Biochemist: The target is the AA1-like domain-containing protein from leotiomyceta, and the binder is a nanobody.
Target sequence: MQFTTALMATLMAGTSLATINFGKARYDSGNVDVAIWIDGENACTYVYQGHNNPCDFNGGKFQAQNGFKYTVKDCGNSAFHLENADGSFNSFAHFNPYNNAGSGCANSQGRYHVDQEWSFY
Starting nanobody: QVQLQESGGGLVQAGGSLRLSCAASGRTSSISFMGWFRQAPGKEREFVAAISISSGATNYADSVKGRFTISRDNAKNTVYLQMNSLKPEDTAVYYCAAKVRLSRNDSEYYWGQGTQVTVSS

Backbone model:
Amino acid sequence: MQFTTALMATLMAGTSLATINFGKARYDSGNVDVAIWIDGENACTYVYQGHNNPCDFNGGKFQAQNGFKYTVKDCGNSAFHLENADGSFNSFAHFNPYNNAGSGCANSQGRYHVDQEWSFY
Amino acid sequence: QVQLQESGGGLVQAGGSLRLSCAASGRTSSISFMGWFRQAPGKEREFVAAISISSGATNYADSVKGRFTISRDNAKNTVYLQMNSLKPEDTAVYYCAAKVRLSRNDSEYYWGQGTQVTVSS
């Protein structure tokens, strides 16, 4: 029972076991996006999660580069965490700052860099 | 590898209390969080509670908030689930879980064998 259940839980929950990074994309114009990306991917290709409270943008929901959908919860407090697409608990945020996790970035809106603030794992 | 051993299950009257324990052994330094899931007959395994190993932050399923408390003994690699105001619908096999970070971008769940909690009306 436990062996079957453990395997099914890992596969069925739609659970991604990747580390997800969270931070800010800071444009030379002064605009700031909330940025989310899979650890090890180019932070310049971040997933946009609004300009302000990320829990308010699209109800906290986003789709990462690996195709899995997640929800950020409890933004701005110590319980900051990630949920899987089915609403189950995925992971807590860990304060993990790293300036210029993406540097020399550019797109049609201008030049920017990405600063990391938190990682979910 | 991480091994998890649950204890503390049993039969209890509605309105009563029970305390579950889960001792982790093996390569415990890589555990990001520990928690509890439960499975009632004929139902999917569901999340109950989690605690971050590094920060002590907690998260609870809505159905148990205010009644259950997860805590950790720093010295013993043991987590506890204090279950108060128990209801018949809390009857289930309770599984301890640990999310272990195997590498920067790879994690895995480890599961205990489960402990039965039965709440009679």
Structures and outcomes here are all computed, not measured: each mutation's effect is read from how a structure prediction model rates the interface.

Biochemist: Number the residues sequentially along each chain. The first variant has leucine in place of Phe33, in CDR1, and arginine in place of Ser52, in CDR2. Is it predicted to bind the target less tightly?

Structural biologist: Yes, far less tightly by the prediction, so the parent stays as it was. In the parent, the binder's Phe33 lies against the target's Phe89 and Phe92, and Ser52 also rests on Phe92. The model can't settle on a placement for the variant, so there are no new contacts to read. Leucine is greasy but not aromatic, which may suit those two target rings less well. The arginine could also be at fault, since the two mutations came together.

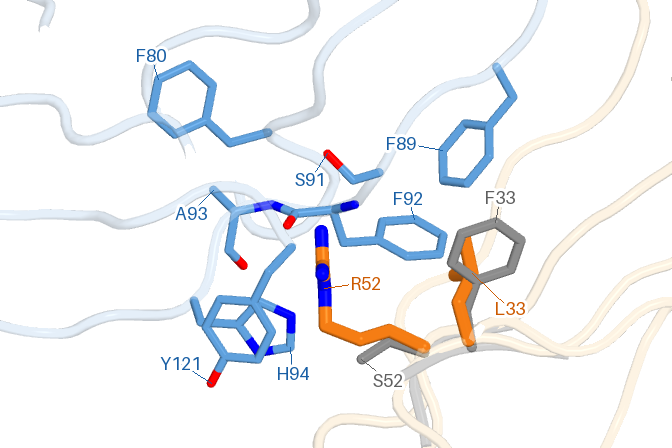
Leucine in place of Phe33 and arginine in place of Ser52 (old side chains gray, new ones orange, target residues blue), laid onto the earlier design's pose near the target's Phe89 and Phe92. Each close-up shows one of several predicted models, with close polar atoms joined by dashes; the text follows the consensus of the predictions, so the two can differ.

Biochemist: Next, two CDR3 mutations: alanine in place of Arg101 and lysine in place of Ser107. What is their impact on predicted binding strength?

Structural biologist: Predicted binding strength drops sharply, and the parent is kept. Arg101 packs on the target's Tyr121 in the parent, while Ser107 only grazes the target's Leu17. With both replaced, the modelled complex has no dependable arrangement. One plausible cause is that alanine removes the positive charge sitting beside Tyr121's ring, but the new lysine can't be cleared of blame.

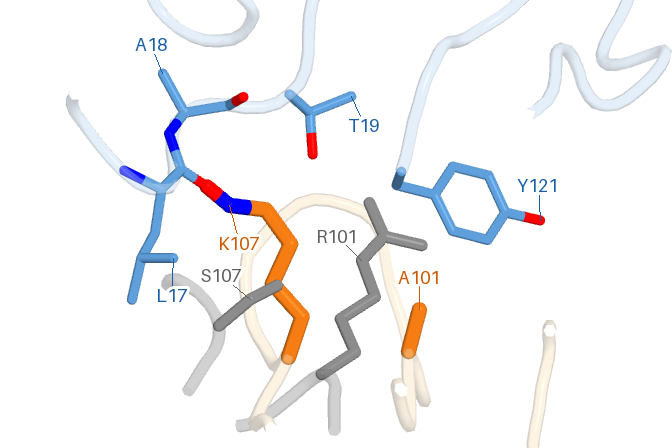
Alanine in place of Arg101 and lysine in place of Ser107, near the target's Leu17 and Tyr121.

Biochemist: Consider glycine in place of Ser32, in CDR1, with valine in place of Ala57, in CDR2. Does the pair raise, lower or preserve predicted binding?

Structural biologist: It lowers it, by a wide margin in the prediction, so neither mutation is carried forward. The parent's Ser32 packs on the target's Tyr121, and its Ala57 on the target's Phe92. The variant's pose is too uncertain to show what replaces them. Glycine has no side chain to offer Tyr121, which may matter. Valine is simply a larger greasy residue next to Phe92, and nothing in the contacts says why that should hurt.

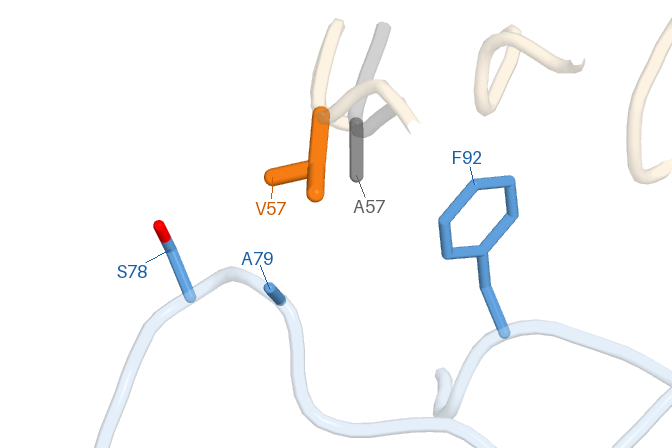
Valine in place of Ala57, near the target's Ser78, Ala79 and Phe92.

Biochemist: What about isoleucine in place of Phe33 and valine in place of Tyr109, in CDR3? Is that variant a predicted improvement?

Structural biologist: No, it is a large predicted regression, and the parent stands. Phe33 again gives up its packing on the target's Phe89 and Phe92, and Tyr109 its packing on the target's Leu17. No trustworthy pose emerges for the variant. Both new side chains are greasy but neither is aromatic, so lost ring contact is a reasonable inference. The pair doesn't show which position matters more.

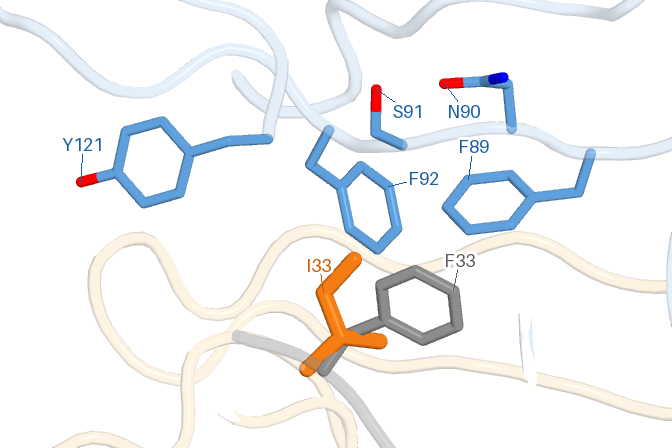
Isoleucine in place of Phe33, near the target's Phe89 and Phe92.

Biochemist: Now valine in place of Arg101, with tyrosine in place of Ser107. Should we expect weaker binding?

Structural biologist: Yes, the model predicts much weaker binding, and the parent is unchanged. The contacts at stake are Arg101 against the target's Tyr121 and the light touch of Ser107 on the target's Leu17. The model doesn't place this variant reliably either. Valine, like alanine before it, is uncharged, so the loss of positive charge beside Tyr121 remains a possible reason. Tyrosine at 107 may contribute too.

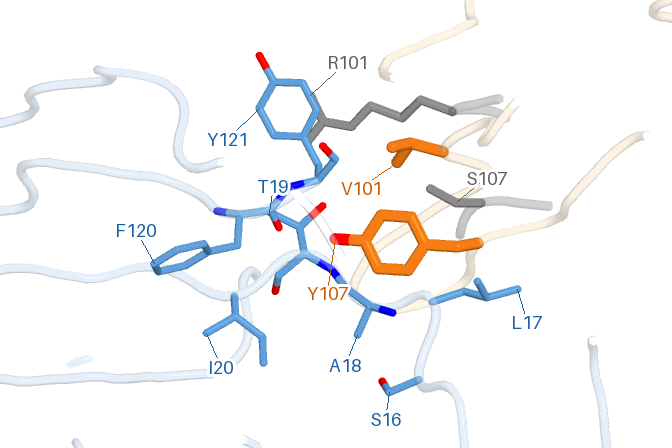
Valine in place of Arg101 and tyrosine in place of Ser107, laid onto the earlier design's pose near the target's Leu17 and Tyr121.

Biochemist: Take asparagine in place of Ser54, in CDR2, and lysine in place of Arg104, in CDR3. How does predicted binding strength respond?

Structural biologist: It falls steeply in the prediction, so the parent remains. Ser54 hardly meets the target's His94. Arg104 does much more: its side chain packs on the target's Asp39 and forms a salt bridge with it, and its backbone hydrogen-bonds to the target's Thr19. The variant has no pose firm enough to interpret. Lysine keeps the positive charge and asparagine stays polar, so the contacts don't explain so large a drop.

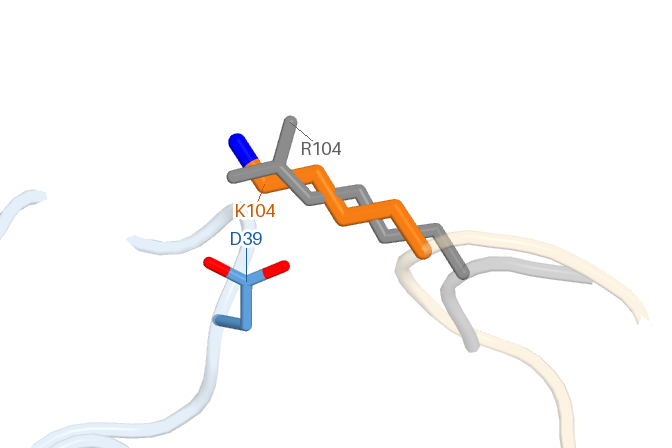
Lysine in place of Arg104, near the target's Asp39.

Biochemist: Consider glycine in place of Ile51, in CDR2, along with histidine in place of Arg104. Is predicted binding raised, lowered or preserved?

Structural biologist: Lowered, again by a large predicted amount, and the parent holds. Ile51 makes only slight contact with the target's Phe92, whereas Arg104 has its salt bridge to the target's Asp39. The model offers no clear view of the new interface. Histidine is mostly uncharged at neutral pH, so it would probably be a poorer partner for Asp39. That wouldn't account for the lysine result, and the glycine may share the blame here.

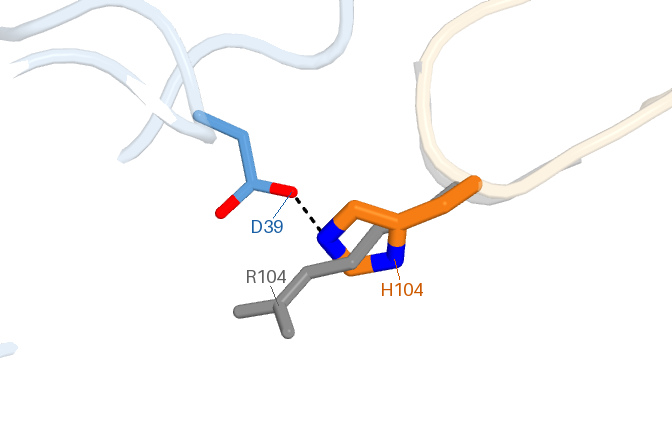
Histidine in place of Arg104, near the target's Asp39.

Biochemist: Does leucine in place of Lys99, together with tryptophan in place of Arg101, both in CDR3, make a better binder by the prediction?

Structural biologist: No, a much worse one is predicted, and the parent is retained. The Lys99 side chain hydrogen-bonds to the backbone of the target's Asn90, and Arg101 packs on the target's Tyr121. What the variant does instead is unresolved. Leucine's side chain can't hydrogen-bond, so that link to Asn90 would be lost. Tryptophan is large and aromatic but uncharged, and the pair can't tell us how much each mutation costs.

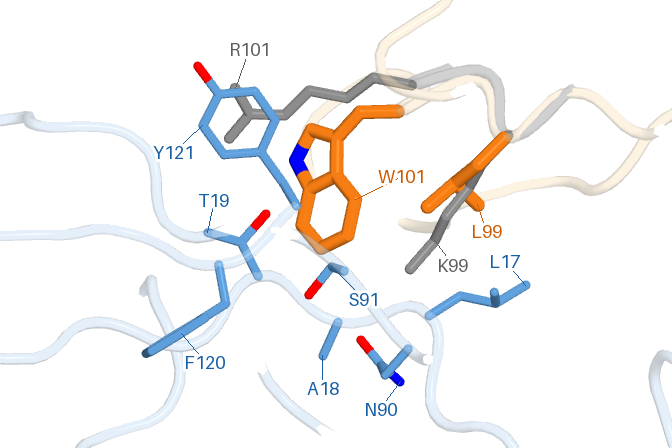
Leucine in place of Lys99 and tryptophan in place of Arg101, laid onto the earlier design's pose near the target's Asn90 and Tyr121.

Biochemist: Next come threonine in place of Ser32 and isoleucine in place of Asp106, in CDR3. Is the target predicted to be bound less tightly?

Structural biologist: No, more tightly according to the model, so this variant becomes the parent, carrying both mutations. Thr32 still packs on the target's Tyr121. Residue 106 touched the target's Leu17 only lightly, and as isoleucine it lightly touches Leu17 and Thr19. The larger changes come as the modelled pose shifts. Lys99 gains a hydrogen bond to the side chain of the target's Asn90, Tyr109 gains one to that residue's backbone, and Asn105 pairs backbone to backbone with Thr19. Removing a negative charge in favor of a greasy side chain may suit Leu17, but the credit can't be divided.

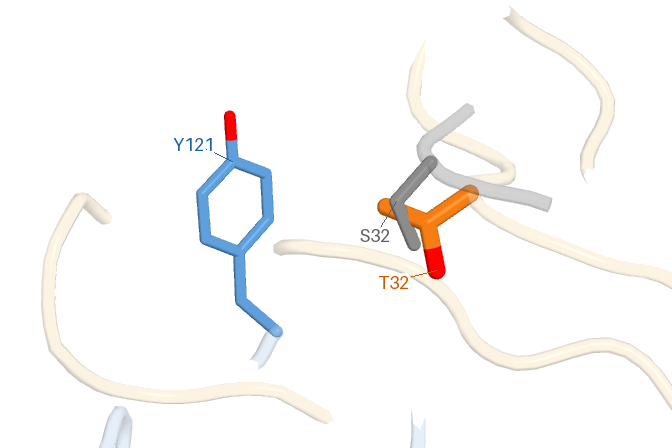
Threonine in place of Ser32, near the target's Tyr121.

Biochemist: From that parent, what is the predicted impact of serine in place of Thr32, which restores the original residue, with tryptophan in place of Ala57?

Structural biologist: Predicted binding strength rises by a large margin, and both mutations are carried forward. Ser32 keeps its packing on the target's Tyr121 and adds a side-chain hydrogen bond to that residue's backbone. At 57, alanine met only the target's Phe92, while tryptophan covers Ser78, Ala79, Phe80, Phe92 and Trp118. The pose shifts again, Ser54 gains a hydrogen bond to the target's His94, and Trp111 loses its packing on the target's Met12. A broad aromatic side chain probably suits this largely greasy patch, though the serine may also help.

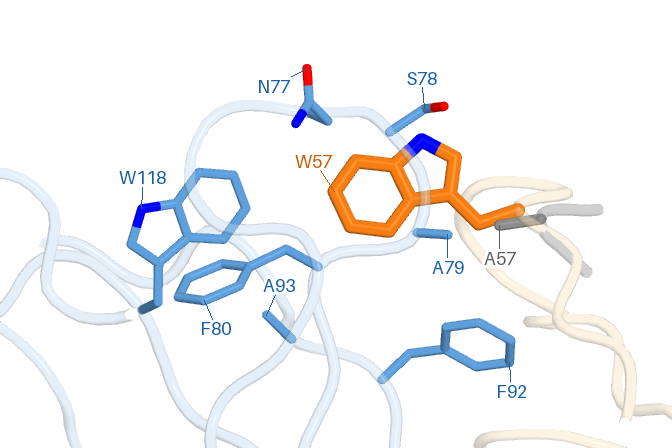
Tryptophan in place of Ala57, near the target's Ser78, Ala79, Phe80, Phe92 and Trp118.

Biochemist: Consider arginine in place of Asn105 and phenylalanine in place of Tyr109. Up, down or level for predicted binding?

Structural biologist: Up, by the prediction, so this becomes the new parent with both changes. Asn105 had hydrogen bonds to the target's Asp39 and a backbone pairing with Thr19. Arg105 keeps the pairing, forms a salt bridge with Asp39 and packs on Asp39 and Gly40. Phe109 gives up Tyr109's hydrogen bond to the backbone of Asn90 and packs on the target's Leu17 instead. Opposite charges meeting at Asp39 are a likely benefit, but the share due to Phe109 is unknown.

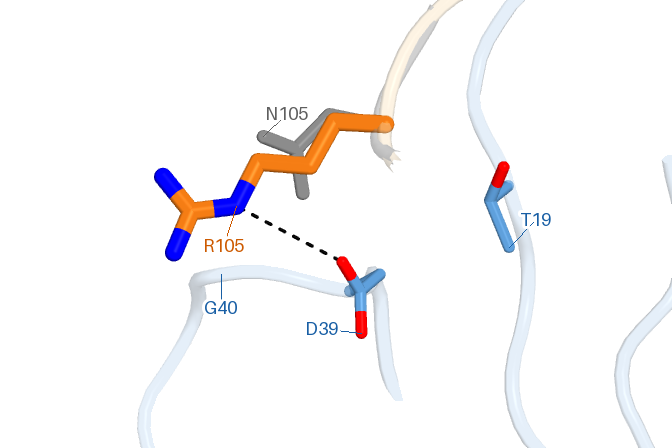
Arginine in place of Asn105, near the target's Thr19, Asp39 and Gly40.

Biochemist: Does lysine in place of Arg105, with lysine also in place of Tyr110 in CDR3, give a predicted improvement?

Structural biologist: No, predicted binding is about the same, neither clearly better nor worse, and the parent stays. Lys105 keeps the backbone pairing with the target's Thr19 and the packing on Asp39 and Gly40, although the salt bridge no longer appears. Residue 110 has no steady contact with the target before or after. Lysine is still positively charged near Asp39, which may be why so little changes.

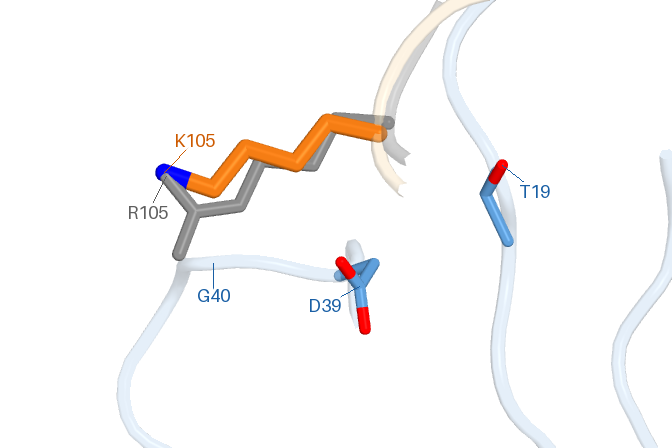
Lysine in place of Arg105, near the target's Thr19, Asp39 and Gly40.

Biochemist: Now two acidic mutations in CDR2: glutamate in place of Ser54 and aspartate in place of Asn59. Would the target be held less tightly?

Structural biologist: Yes, far less tightly in the prediction, so both are dropped. Surprisingly, the local contacts survive. Glu54 keeps the hydrogen bond to the target's His94 and also packs on it. Asp59 still packs on the target's His81, Phe89 and Phe92, and gains a hydrogen bond to His81. However, Asp59 also sits close to the target's Asp74, and repulsion between the two negative charges is a plausible cost. Glu54 may add to the loss.

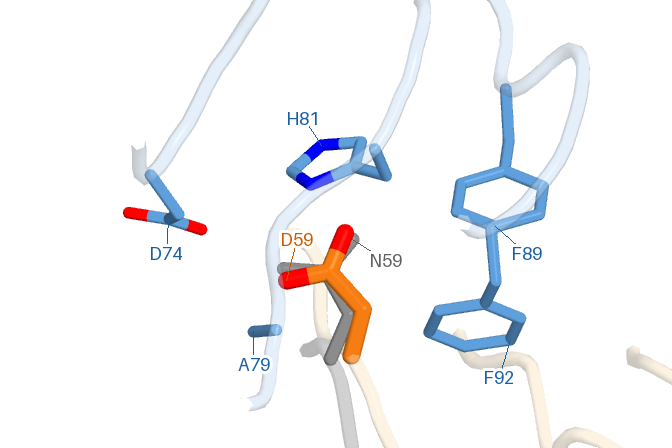
Aspartate in place of Asn59, near the target's Asp74, His81, Phe89 and Phe92.

Biochemist: What is the predicted effect on binding strength of isoleucine in place of Phe33 and glycine in place of Ser52?

Structural biologist: A large predicted decrease, and the parent is kept. In this parent, Phe33 packs on the target's Phe89, Ser91 and Phe92, and Ser52 on Phe92. The variant's placement is too doubtful to read. Isoleucine again puts a non-aromatic side chain where a ring faced two target rings, which may be the main loss. Glycine also strips away the side chain at 52, so the cause stays shared.

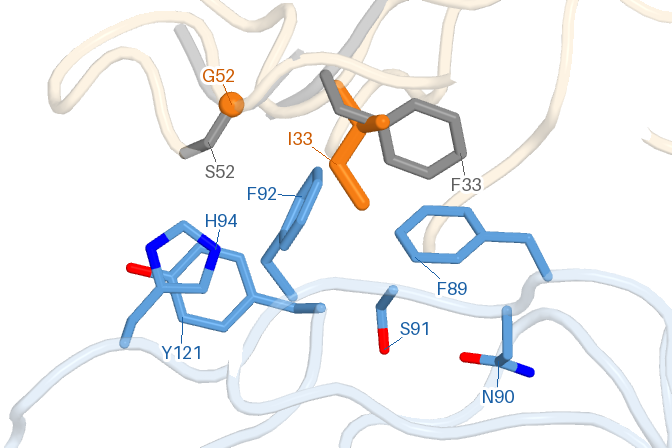
Isoleucine in place of Phe33 and glycine in place of Ser52, laid onto the earlier design's pose near the target's Phe89, Ser91 and Phe92.

Biochemist: Consider valine in place of Ser107 and glutamine in place of Phe109. Does predicted binding go up, go down or hold?

Structural biologist: It goes down, plainly though not drastically in the prediction, and the parent stands. Ser107 pairs backbone to backbone with the target's Leu17. Val107 loses that pairing but packs on Leu17 and Tyr121. Phe109 packs on Leu17, and Gln109 scarcely reaches it. Lys99 also loses its packing on Tyr121. A polar glutamine is probably a poor match for greasy Leu17, but the lost pairing at 107 could matter as well.

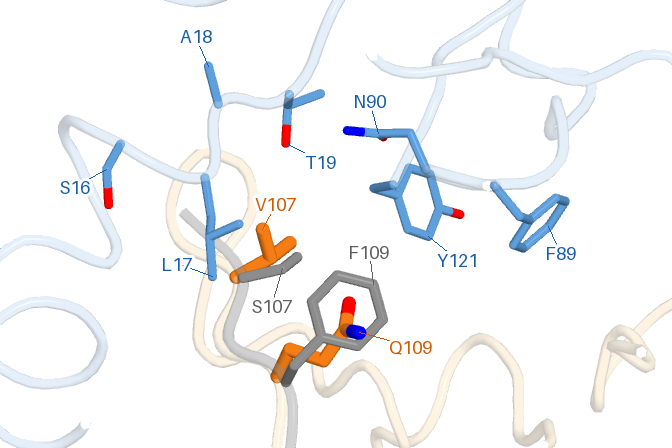
Valine in place of Ser107 and glutamine in place of Phe109, near the target's Leu17 and Tyr121.

Biochemist: Is asparagine in place of Arg101, with leucine in place of Ser107, a step forward by the prediction?

Structural biologist: No, it is a large step back in predicted binding, and the parent remains. The parent has Arg101 packed on the target's Tyr121 and Ser107 paired through its backbone with Leu17. The model isn't sure where this variant sits. Asparagine is polar but uncharged, so lost positive charge near Tyr121 is again a possible reason. Leucine at 107 is not exonerated.

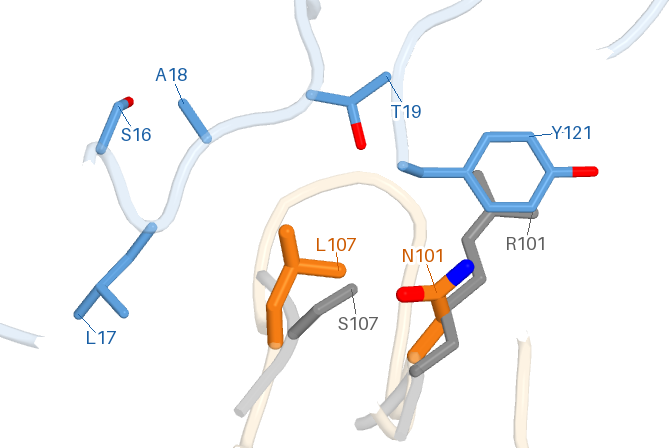
Asparagine in place of Arg101 and leucine in place of Ser107, near the target's Leu17 and Tyr121.

Biochemist: And asparagine in place of Arg105, which restores the original residue, with alanine in place of Ser107? Is weaker binding predicted?

Structural biologist: Yes, much weaker, so the parent is kept. Arg105's salt bridge with the target's Asp39 and its backbone pairing with Thr19 both vanish, leaving Asn105 in slight contact with Gly14, Ala18 and Asp39. Ala107 packs on the target's Leu17 but loses the backbone pairing. The pose shifts: Arg101 gains a hydrogen bond to Thr19, while Ser32 loses its bond to Tyr121 and Lys99 its bonds to Asn90. Losing the positive charge opposite Asp39 probably hurts, but alanine at 107 came with it.

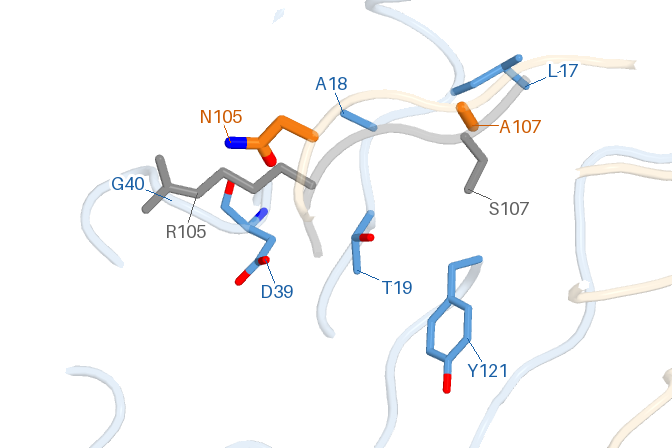
Asparagine in place of Arg105 and alanine in place of Ser107, near the target's Leu17, Thr19 and Asp39.

Biochemist: So which design finishes best?

Structural biologist: The one with Arg105 and Phe109, which also carries Ile106 and Trp57. Ser32 is back to its original identity. The model places its interface confidently and predicts far tighter binding than for the starting nanobody.
Final nanobody: QVQLQESGGGLVQAGGSLRLSCAASGRTSSISFMGWFRQAPGKEREFVAAISISSGWTNYADSVKGRFTISRDNAKNTVYLQMNSLKPEDTAVYYCAAKVRLSRRISEFYWGQGTQVTVSS

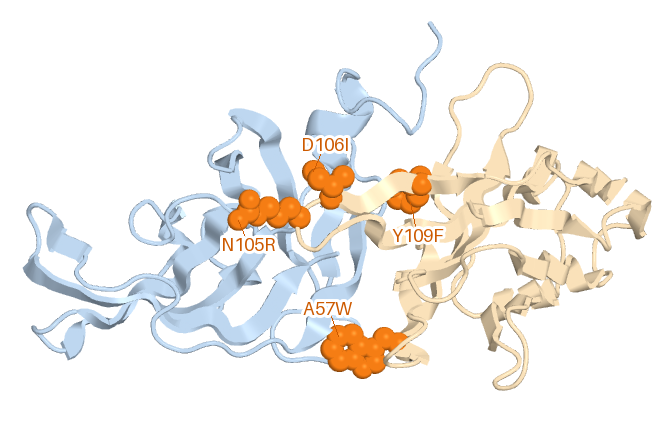
The whole final complex, with the target pale blue, the binder pale orange and the side chains that differ from the start shown as orange spheres.

Biochemist: What does this target want from a binder?

Structural biologist: The predictions favor aromatic side chains against its greasy surface. Phe33 faces the target's Phe89 and Phe92, and every variant with leucine or isoleucine there does much worse. Trp57 spreads from Phe92 to Trp118 and arrives with the largest gain, whereas valine there was in a losing pair. At 109, phenylalanine against Leu17 appears in a winning pair, while valine and glutamine appear in losing ones.

Biochemist: And the charged and polar positions?

Structural biologist: Positive charge is favored opposite the target's Asp39. At 105, arginine and lysine look about equal. At 104, arginine is the safer choice, since the lysine and histidine variants both fail, the lysine one without a clear reason. Keep Arg101 beside Tyr121: alanine, valine, tryptophan and asparagine all sit in losing pairs. Keep Lys99 for its hydrogen bonds to Asn90, and a small hydroxyl residue at 32, where serine and threonine both appear in winning pairs and glycine in a losing one. Ser107 is also best left alone, as all five replacements tried there lose, though never on their own.

Biochemist: What should be avoided?

Structural biologist: Acidic residues at 54 and 59, near the target's Asp74, and swaps that trade an aromatic ring for a merely greasy side chain at 33. The mutations always came in pairs, so these are leanings from a model, not proven single effects. Whether any of these designs really binds is still unknown.